Shaping an antibody against antibiotic biosynthesis monooxygenase

This site on antibiotic biosynthesis monooxygenase from Sphingomonadaceae places acidic side chains beside exposed hydrophobic ones. An antibody Fv must cover the greasy surface without paying too much for stripping water from the charges. All structures and binding effects described here are computed predictions, not measurements.

Target: MKIVIARAQVISDMREVFVGAAGACVAATRREPGCLAYDMYESLTEPGVFVAVEQWESEVAIDAHFLLPHTAAFLETAARCVTTPPLIEEYEASERRVR

Starting Fv: VH: QVQLVESGGGLVKPGGSLRLSCAASGFTISLHWMNWVRQAPGKGLEWVGRISRKSGTITTDHAAPVKGRFAISRDDSENTLYLQMNSLKTEDTAVYYCTTKLRDYIFFLMILEFVWGQGTMVTVSS VL: DIQMTQSPSSLSASVGDRVTITCRAGQSVGLMLNWYQQKPGKAPKLLIYAANKLQSGVPSRFSGSGSGTDFTLTISSLQREDFATYYCQQFYKPYSFGGGTKVEIK

Co-folded model of the target and the binder:
């Protein structure tokens, strides 16, 4: 299982544009084969900082996600909305425990 | 400047053994799935096997014709991939390539790069 | 194993011709298909990755299309340097390759 965490600072005047595009991307991404969980959140203490938290069955599922048109459309919009390149981290998870 | 360079090919008799090396530069091989692909003279490309990245359990997969005879390993400190070939047969005669897929991000653009070495020739003949 | 069926196995064409090569996967591979060009004695050279994305430095006369199980490589106007063998390759599961298409001068 793969976990992806992507963090970016959104320009204040672009927040509404970003959130609209992000919502559409979340809805479409949740329907992808191999997507176990996908959502985006705004930081409580850093306004305009957004984080995507993603769970994927495999690396192949992540590769397929980045090749899809809805992902490309979101990333094109997001590139106009952020102040700096995003920080993207990928993790391999060996076991998921629900507590 | 990513690069893969294969070495260790040569002439070997049937039943013999040979170890191929694939030296990588410009990226860290332990972060990626690494593959071996071969091409017999005048024939098409044939996948031989792969080794998983260094993350959790390390796994290898092999094509049916080589399963049990070939073993894939790597040395992370030398950034080098290996193919150990045992019980060689004349049908194993081929140019052997190492290859990988690199995923990277430039700003928001996902880039896939498919890296191949130039190959090393293995000839299995009496 | 995902079987990749490539056709034709060979074709003869003249400079300036439009050339079409097809590749069918035994199961869906989404967009995870590459096209390579190979000349004798050389390693495969990537032309198209992810079904339709042109590799940097590859002439725009090369294009790829398709998704799922059916894919096409098109050379819009064949040049002398395009006489080679072409392979499709899926990267959805452990790699597999089409049998190749040899493009020969007429």
């Amino acid at each position: 299982m793969k976990i992806v965490i992507a963090r970016a600072q959104v320009i204040s005047d672009m927040r509404e544009v970003f959130v609209g595009a992000a919502g559409a991307c979340v809805a479409a991404t949740r329907r992808e084969p191999g997507c176990l969980a996908y959502d985006m959140y705004e930081s409580l203490t850093e306004p305009g900082v957004f984080v995507a938290v993603e769970q994927w069955e495999s690396e192949v599922a992540i590769d397929a996600h980045f090749l899809l048109p809805h992902t490309a459309a979101f990333l094109e919009t997001a590139a106009r909305c952020v102040t700096t390149p995003p920080l993207i981290e990928e993790y391999e998870a060996s076991e998921r425990r629900v507590r | 400047q990513v690069q893969l360079v294969e070495s260790g090919g040569g002439l070997v008799k049937p039943g013999g053994s040979l170890r191929l090396s694939c030296a990588a530069s410009g990226f860290t091989i332990s972060l990626h799935w690494m593959n071996w692909v071969r091409q017999a003279p005048g024939k098409g490309l044939e996948w031989v096997g792969r080794i998983s990245r260094k993350s959790g359990t390390i796994t290898t997969d092999h094509a049916a014709p080589v399963k049990g005879r070939f073993a894939i390993s790597r040395d992370d400190s030398e950034n080098t991939l290996y193919l150990q070939m045992n019980s060689l047969k004349t049908e194993d005669t081929a140019v052997y390539y190492c290859t990988t897929k690199l995923r990277d991000y430039i700003f928001f653009l996902m880039i896939l790069e498919f890296v191949w070495g130039q190959g090393t020739m293995v000839t299995v003949s009496s | 194993d995902i079987q990749m069926t490539q056709s034709p196995s060979s074709l003869s064409a003249s400079v300036g011709d439009r050339v079409t090569i097809t590749c069918r996967a035994g199961q869906s591979v989404g967009l995870m298909l590459n096209w390579y060009q190979q000349k004798p004695g050389k390693a495969p050279k990537l032309l198209i990755y992810a079904a339709n994305k042109l590799q940097s430095g590859v002439p725009s006369r090369f294009s790829g299309s398709g998704s799922g199980t059916d894919f096409t490589l098109t050379i819009s106007s064949l040049q002398r340097e395009d006489f080679a063998t072409y392979y499709c390759q899926q990267f959805y599961k452990p790699y597999s390759f089409g049998g190749g298409t040899k493009v020969e001068i007429k």

Numbering is sequential along each chain. Antibody residues carry a VH or VL label, and unlabelled residues belong to the target. Each step modifies the current lead, initially the starting Fv.

The first step, VH Y105I + VL K53A, appears binding-neutral in the prediction. In CDR-H3, VH Tyr105 rests against Phe66 and Ile88 and hydrogen-bonds to Glu90, whereas isoleucine keeps only the Phe66 contact. VL Ala53 gives up a faint touch on Leu67. A smaller hydrophobic residue thus seems tolerable at VH 105, but the starting Fv remains the current lead.

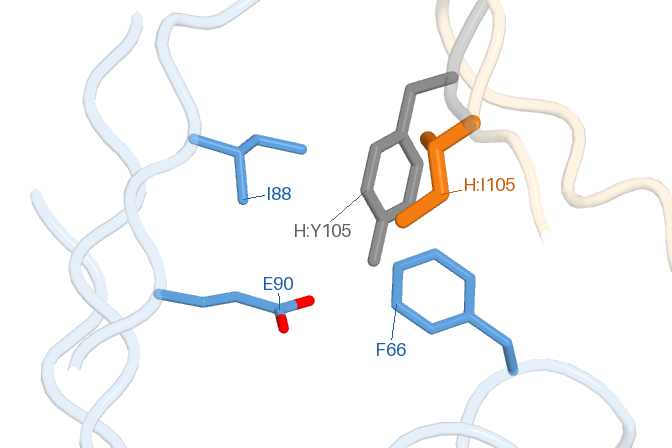
VH Y105I beside Phe66, Ile88 and Glu90, with the old side chain gray, the new one orange and target residues blue. Throughout, dashed lines are the polar contacts of just the one model drawn; the description keeps to bonds found in a majority of the models.

The next change is VH R53L + S55D, and the predicted hold on the target is tighter. In CDR-H2, VH Arg53 pairs with Glu59 but sits near the like charge of Lys2; leucine instead lies against Glu92. VH Asp55 trades serine's packing on Glu92 for a hydrogen bond to the Met1 backbone, and VH Gly56 gains a backbone bond with Ser94. These gains may outweigh the lost salt bridge and the aspartate's closeness to acidic Glu92. Both substitutions are kept.

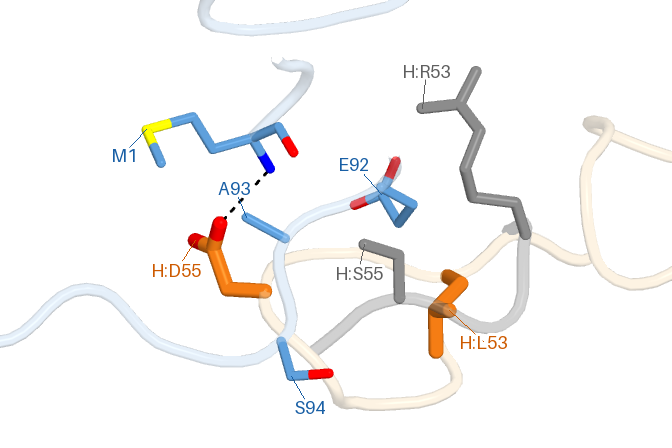
VH R53L + S55D near Met1, Glu92 and Ser94, with the old binder laid onto the new pose.

Per the model, VH D55E + VH R103W + VL Y92M probably impairs recognition severely. VH Arg103 forms salt bridges with Glu59, Asp63 and Glu90. Tryptophan hydrogen-bonds to Asp63 and meets Phe66 and Leu67, but cannot balance those charges, a likely cost. The pose shifts, VH Glu55 misses the Met1 bond, and VL Met92 only grazes Val60. The current lead stands.

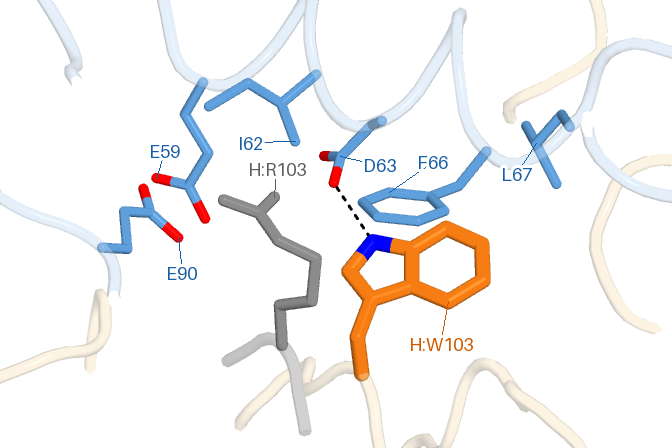
VH R103W among Glu59, Asp63, Phe66, Leu67 and Glu90.

Taken as a pair, VH G56T + L112K is predicted to disfavor binding strongly. The original glycine bonds to the Ser94 backbone, and the leucine brushes Asp63. No reliable pose emerges for the variant, so contacts cannot explain the result. One possibility is that CDR-H2 needs a backbone shape that glycine adopts more easily. Neither substitution is kept.

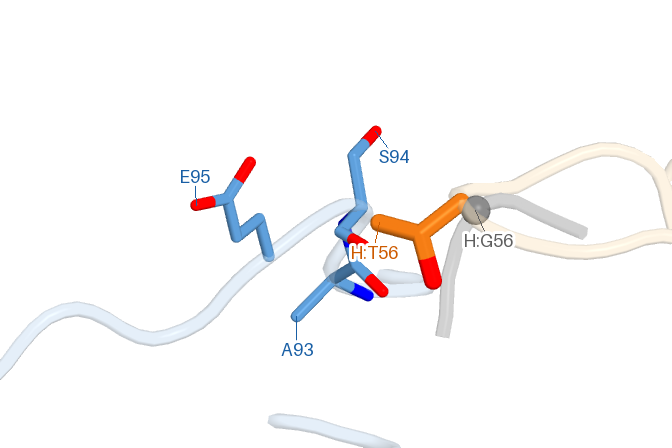
VH G56T near Ala93, Ser94 and Glu95, with the variant laid onto the earlier pose.

With VH D55N + G56Y + R103P, the predicted hold is far looser. These positions supply the bonds to Met1 and Ser94 and the central salt bridges. The variant cannot be placed with confidence, though proline removes a positive charge and constrains the loop, both plausible liabilities. The current lead is unchanged.

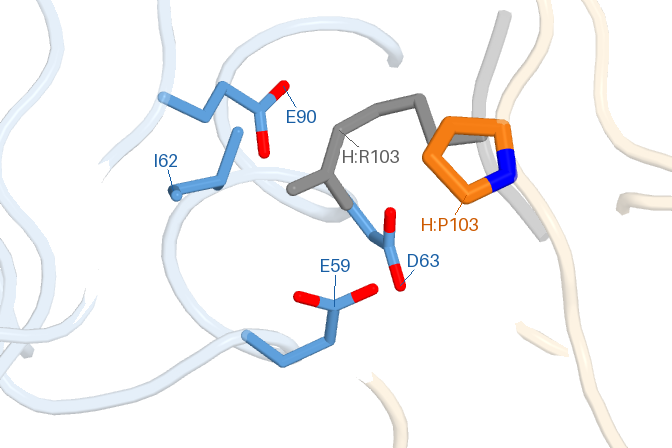
VH R103P near Glu59, Ile62, Asp63 and Glu90, with the variant laid onto the earlier pose.

Per the model, VH G56A + F107W probably impairs recognition. VH Phe107 covers Ala79, Val82 and the loop from Thr84 to Pro86; tryptophan keeps most of this, exchanging Ala79 for Thr83. Meanwhile VH Ala56 loses the Ser94 bond and VH Asp55 loses its bond to Met1. The damage may therefore lie in CDR-H2, although this step cannot separate the two substitutions. Both are dropped.

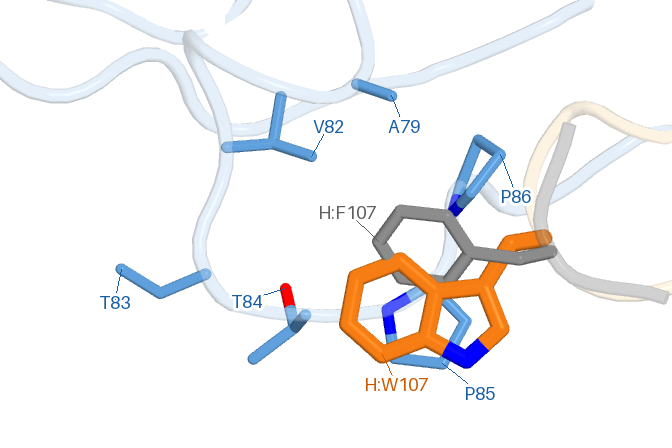
VH F107W beside Ala79 and the loop from Val82 to Pro86.

Taken together, VL L31K + Y92L appears to favor binding in the prediction. VL Leu31 and VL Tyr92 lie against Leu67 and Val60 respectively, and their replacements barely reach those partners. VH Arg103 gains a hydrogen bond to the Glu59 backbone, while VL Met32 leaves Asp63. The contacts do not clearly explain the gain, but the pair joins the current lead.

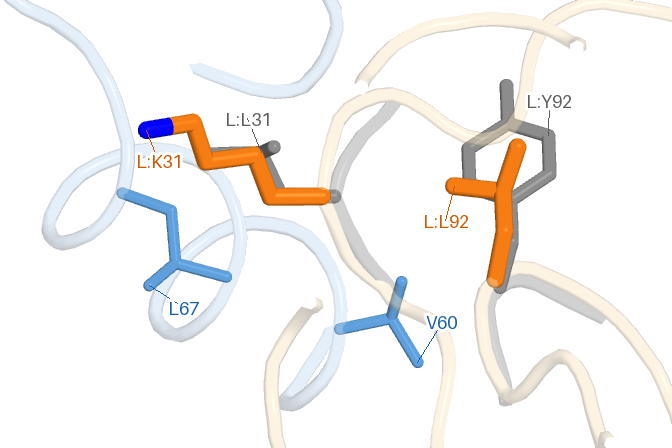
VL L31K + Y92L beside Val60 and Leu67.

The change is now VH L31S + M110V + L112F, and the modelled hold is tighter. VH Val110 keeps methionine's contact with Phe66 but releases Asp63 and Leu67. VH Phe112 covers both, where leucine reaches only Asp63, so the smaller and larger side chains may complement each other. VH Arg103 adds contact with Phe66 and swaps its Glu59 backbone bond for a salt bridge, while VH Ser31 in CDR-H1 stays peripheral. All three substitutions carry forward.

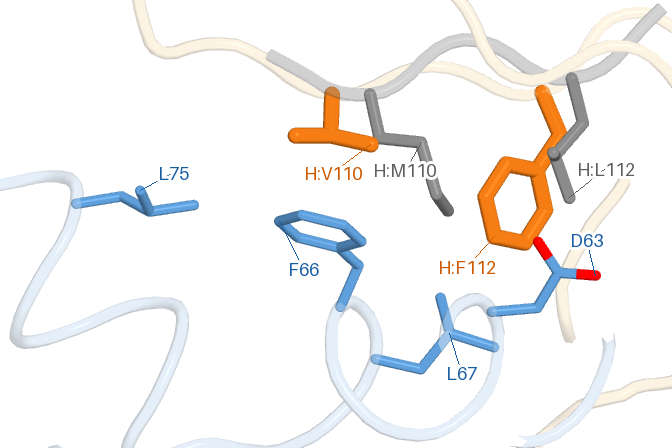
VH M110V + L112F beside Asp63, Phe66, Leu67 and Leu75.

Per the model, VH S31A + Y105D + F108L probably impairs recognition greatly. VH Phe108 nestles among Leu75, Ala78, Ala79, Val82 and Pro86, yet leucine makes no lasting contact. VH Asp105 also disengages, perhaps because a carboxylate suits neither hydrophobic Phe66 and Ile88 nor acidic Glu90. VH Ala31 grazes Lys2 just as serine does. The current lead stays.

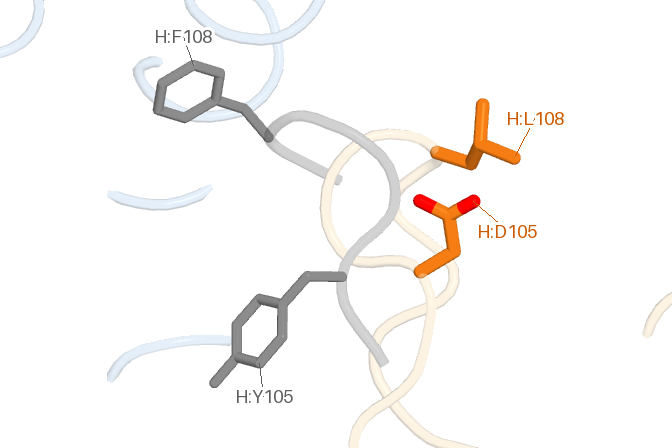
VH Y105D + F108L, with the old binder laid onto the new pose.

As a set, VH L102Q + VL V29I + VL M32F is predicted to be roughly binding-neutral. The first two positions make no steady contact before or after. In CDR-L1, VL Phe32 covers Val60, Asp63 and Ala64 as methionine does, suggesting that either hydrophobic side chain can serve. The set is not adopted.

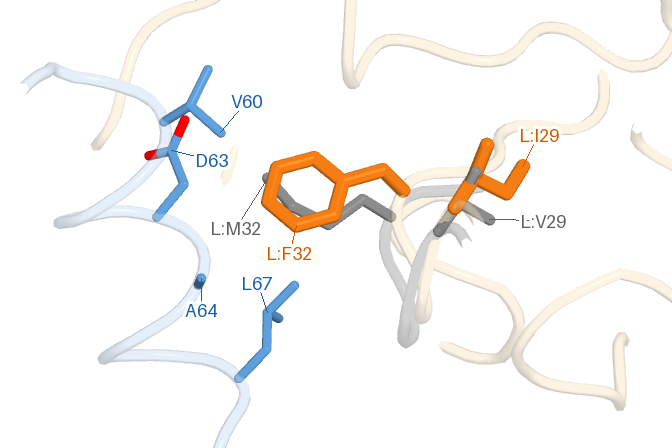
VL V29I + M32F with Val60, Asp63, Ala64 and Leu67.

With VH Y105E + VL F91L + VL L92F, the computed hold is far looser. The two CDR-L3 residues being replaced only skim Val60, and the variant has no dependable pose to inspect. An acid at VH 105 is again a suspect, given nearby Glu90, but it has not been tested alone. The current lead is retained.

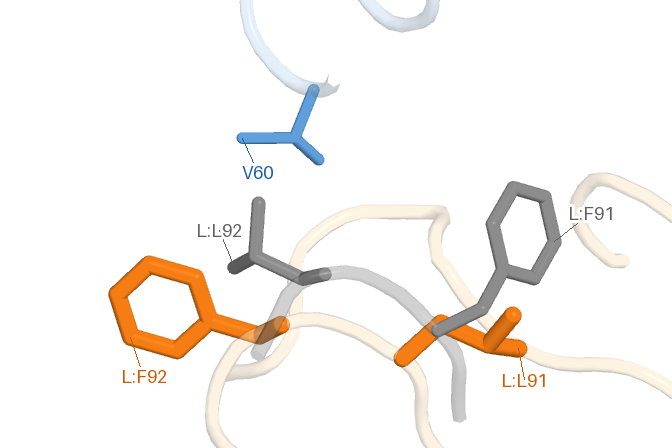
VL F91L + L92F near Val60, with the variant laid onto the earlier pose.

Per the model, VH E113R + VL F91W probably enhances recognition. Where VL Phe91 hardly touches Val60, the larger tryptophan ring lies against Asp63 and Leu67. VH 113 makes no steady contact with either side chain, although reversing its charge could help at a distance from this acidic surface. Either substitution may contribute, and both enter the current lead.

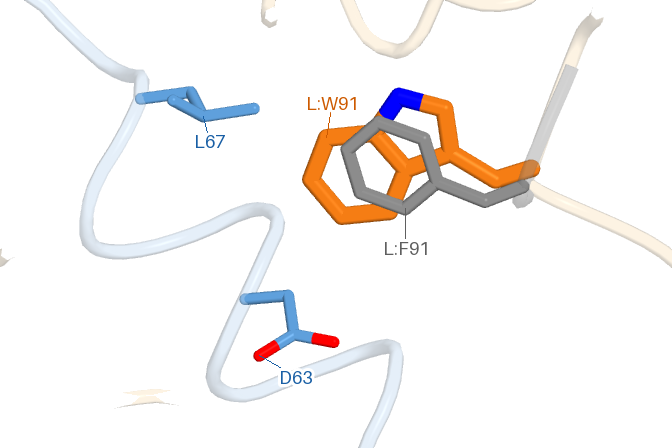
VL F91W beside Asp63 and Leu67.

Taken as a pair, VH S31D + D55R appears to disfavor binding in the prediction. VH Arg55 removes the like-charge pairing with Glu92, but it merely leans on that residue, losing aspartate's hydrogen bonds to Met1 and Glu92. VH Asp31 loses a slight touch on Lys2. Hydrogen-bond geometry seems to matter more here than simple charge matching, and the pair is set aside.

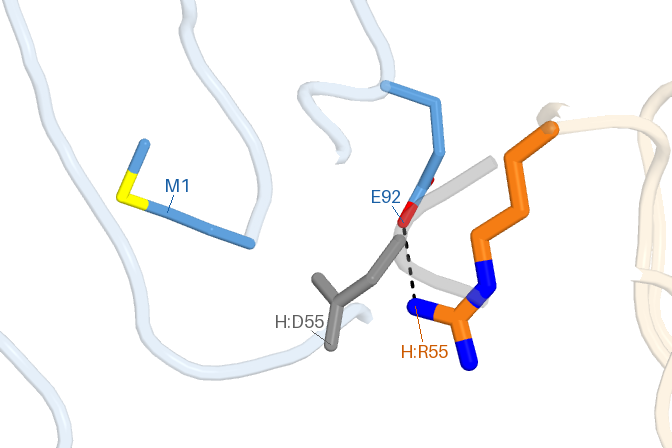
VH D55R near Met1 and Glu92, with the old binder laid onto the new pose.

The next change is VH D55W + VH F112Y + VL L92Y, and the predicted hold is looser. VH Trp55 contacts Met1 and Ser94 but forfeits the Met1 hydrogen bond. VH Tyr112 gains a bond to Asp63 while losing Leu67, and VL Tyr92 restores packing against Val60. The added contacts apparently fail to repay the losses, so the current lead stands.

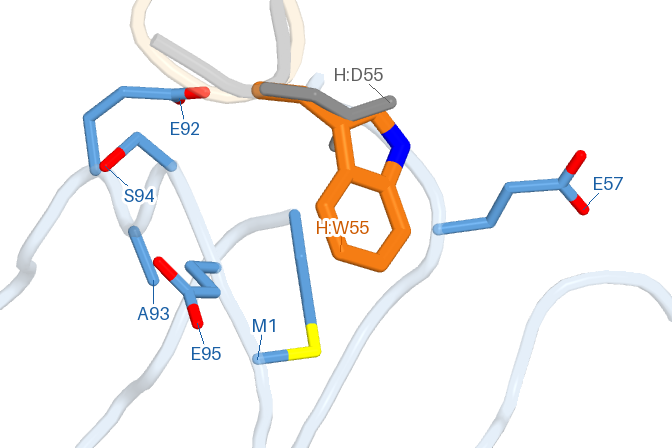
VH D55W among Met1, Glu57 and the stretch from Glu92 to Glu95.

Per the model, VH G56R + VH R103N + VL L92Q probably impairs recognition severely. VH Asn103 offers a hydrogen bond to Asp63 in place of arginine's salt bridges and packing. VH Arg56 finds no stable partner, neighboring VH Asp55 loses its bonds to Met1 and Glu92, and VL Gln92 still only skims Val60. Both VH loops plausibly suffer, and nothing is carried forward.

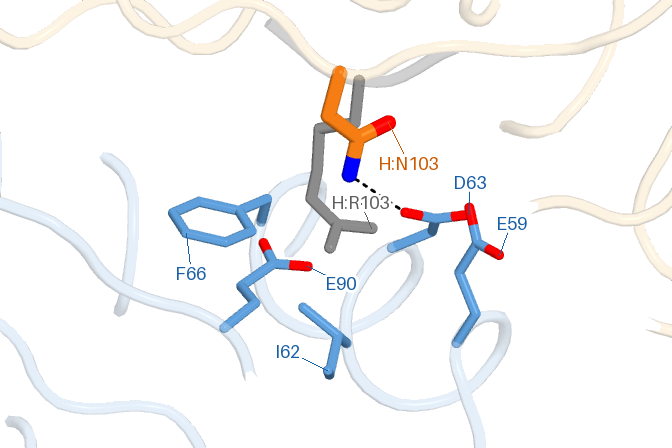
VH R103N among Glu59, Ile62, Asp63, Phe66 and Glu90.

The best design overall carries VH L31S + R53L + S55D + M110V + L112F + E113R and VL L31K + F91W + Y92L. It is predicted to bind far better than the starting Fv, with a confidently modelled interface.

Final Fv: VH: QVQLVESGGGLVKPGGSLRLSCAASGFTISSHWMNWVRQAPGKGLEWVGRISLKDGTITTDHAAPVKGRFAISRDDSENTLYLQMNSLKTEDTAVYYCTTKLRDYIFFLVIFRFVWGQGTMVTVSS VL: DIQMTQSPSSLSASVGDRVTITCRAGQSVGKMLNWYQQKPGKAPKLLIYAANKLQSGVPSRFSGSGSGTDFTLTISSLQREDFATYYCQQWLKPYSFGGGTKVEIK

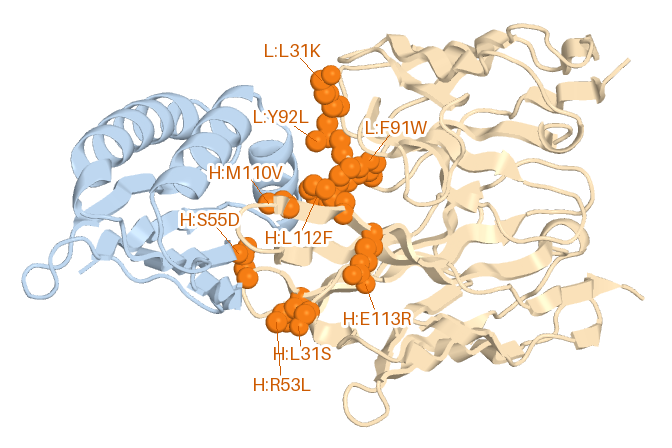
The final complex, with the target pale blue, the binder pale orange and side chains that differ from the start as orange spheres.

The predictions favor a binder that answers Glu59, Asp63 and Glu90 with positive charge from VH Lys101 and VH Arg103. Around that center they favor hydrophobic cover: VH Phe107 and VH Phe108 on the patch spanning Leu75 to Pro86, tyrosine or isoleucine at VH 105 and compact VH Val110 against Phe66, and aromatic VH Phe112 and VL Trp91 over Asp63 and Leu67. Methionine or phenylalanine serves at VL 32. In CDR-H2, the preferred combination is VH Leu53, VH Asp55 and VH Gly56, with the aspartate bonded to the Met1 backbone.

They argue against replacing VH Arg103 or VH Asp55, adding a side chain at VH 56, placing an acid at VH 105 and, more tentatively, shrinking VH Phe108. Because every step combines substitutions, each of these single-position preferences remains an inference.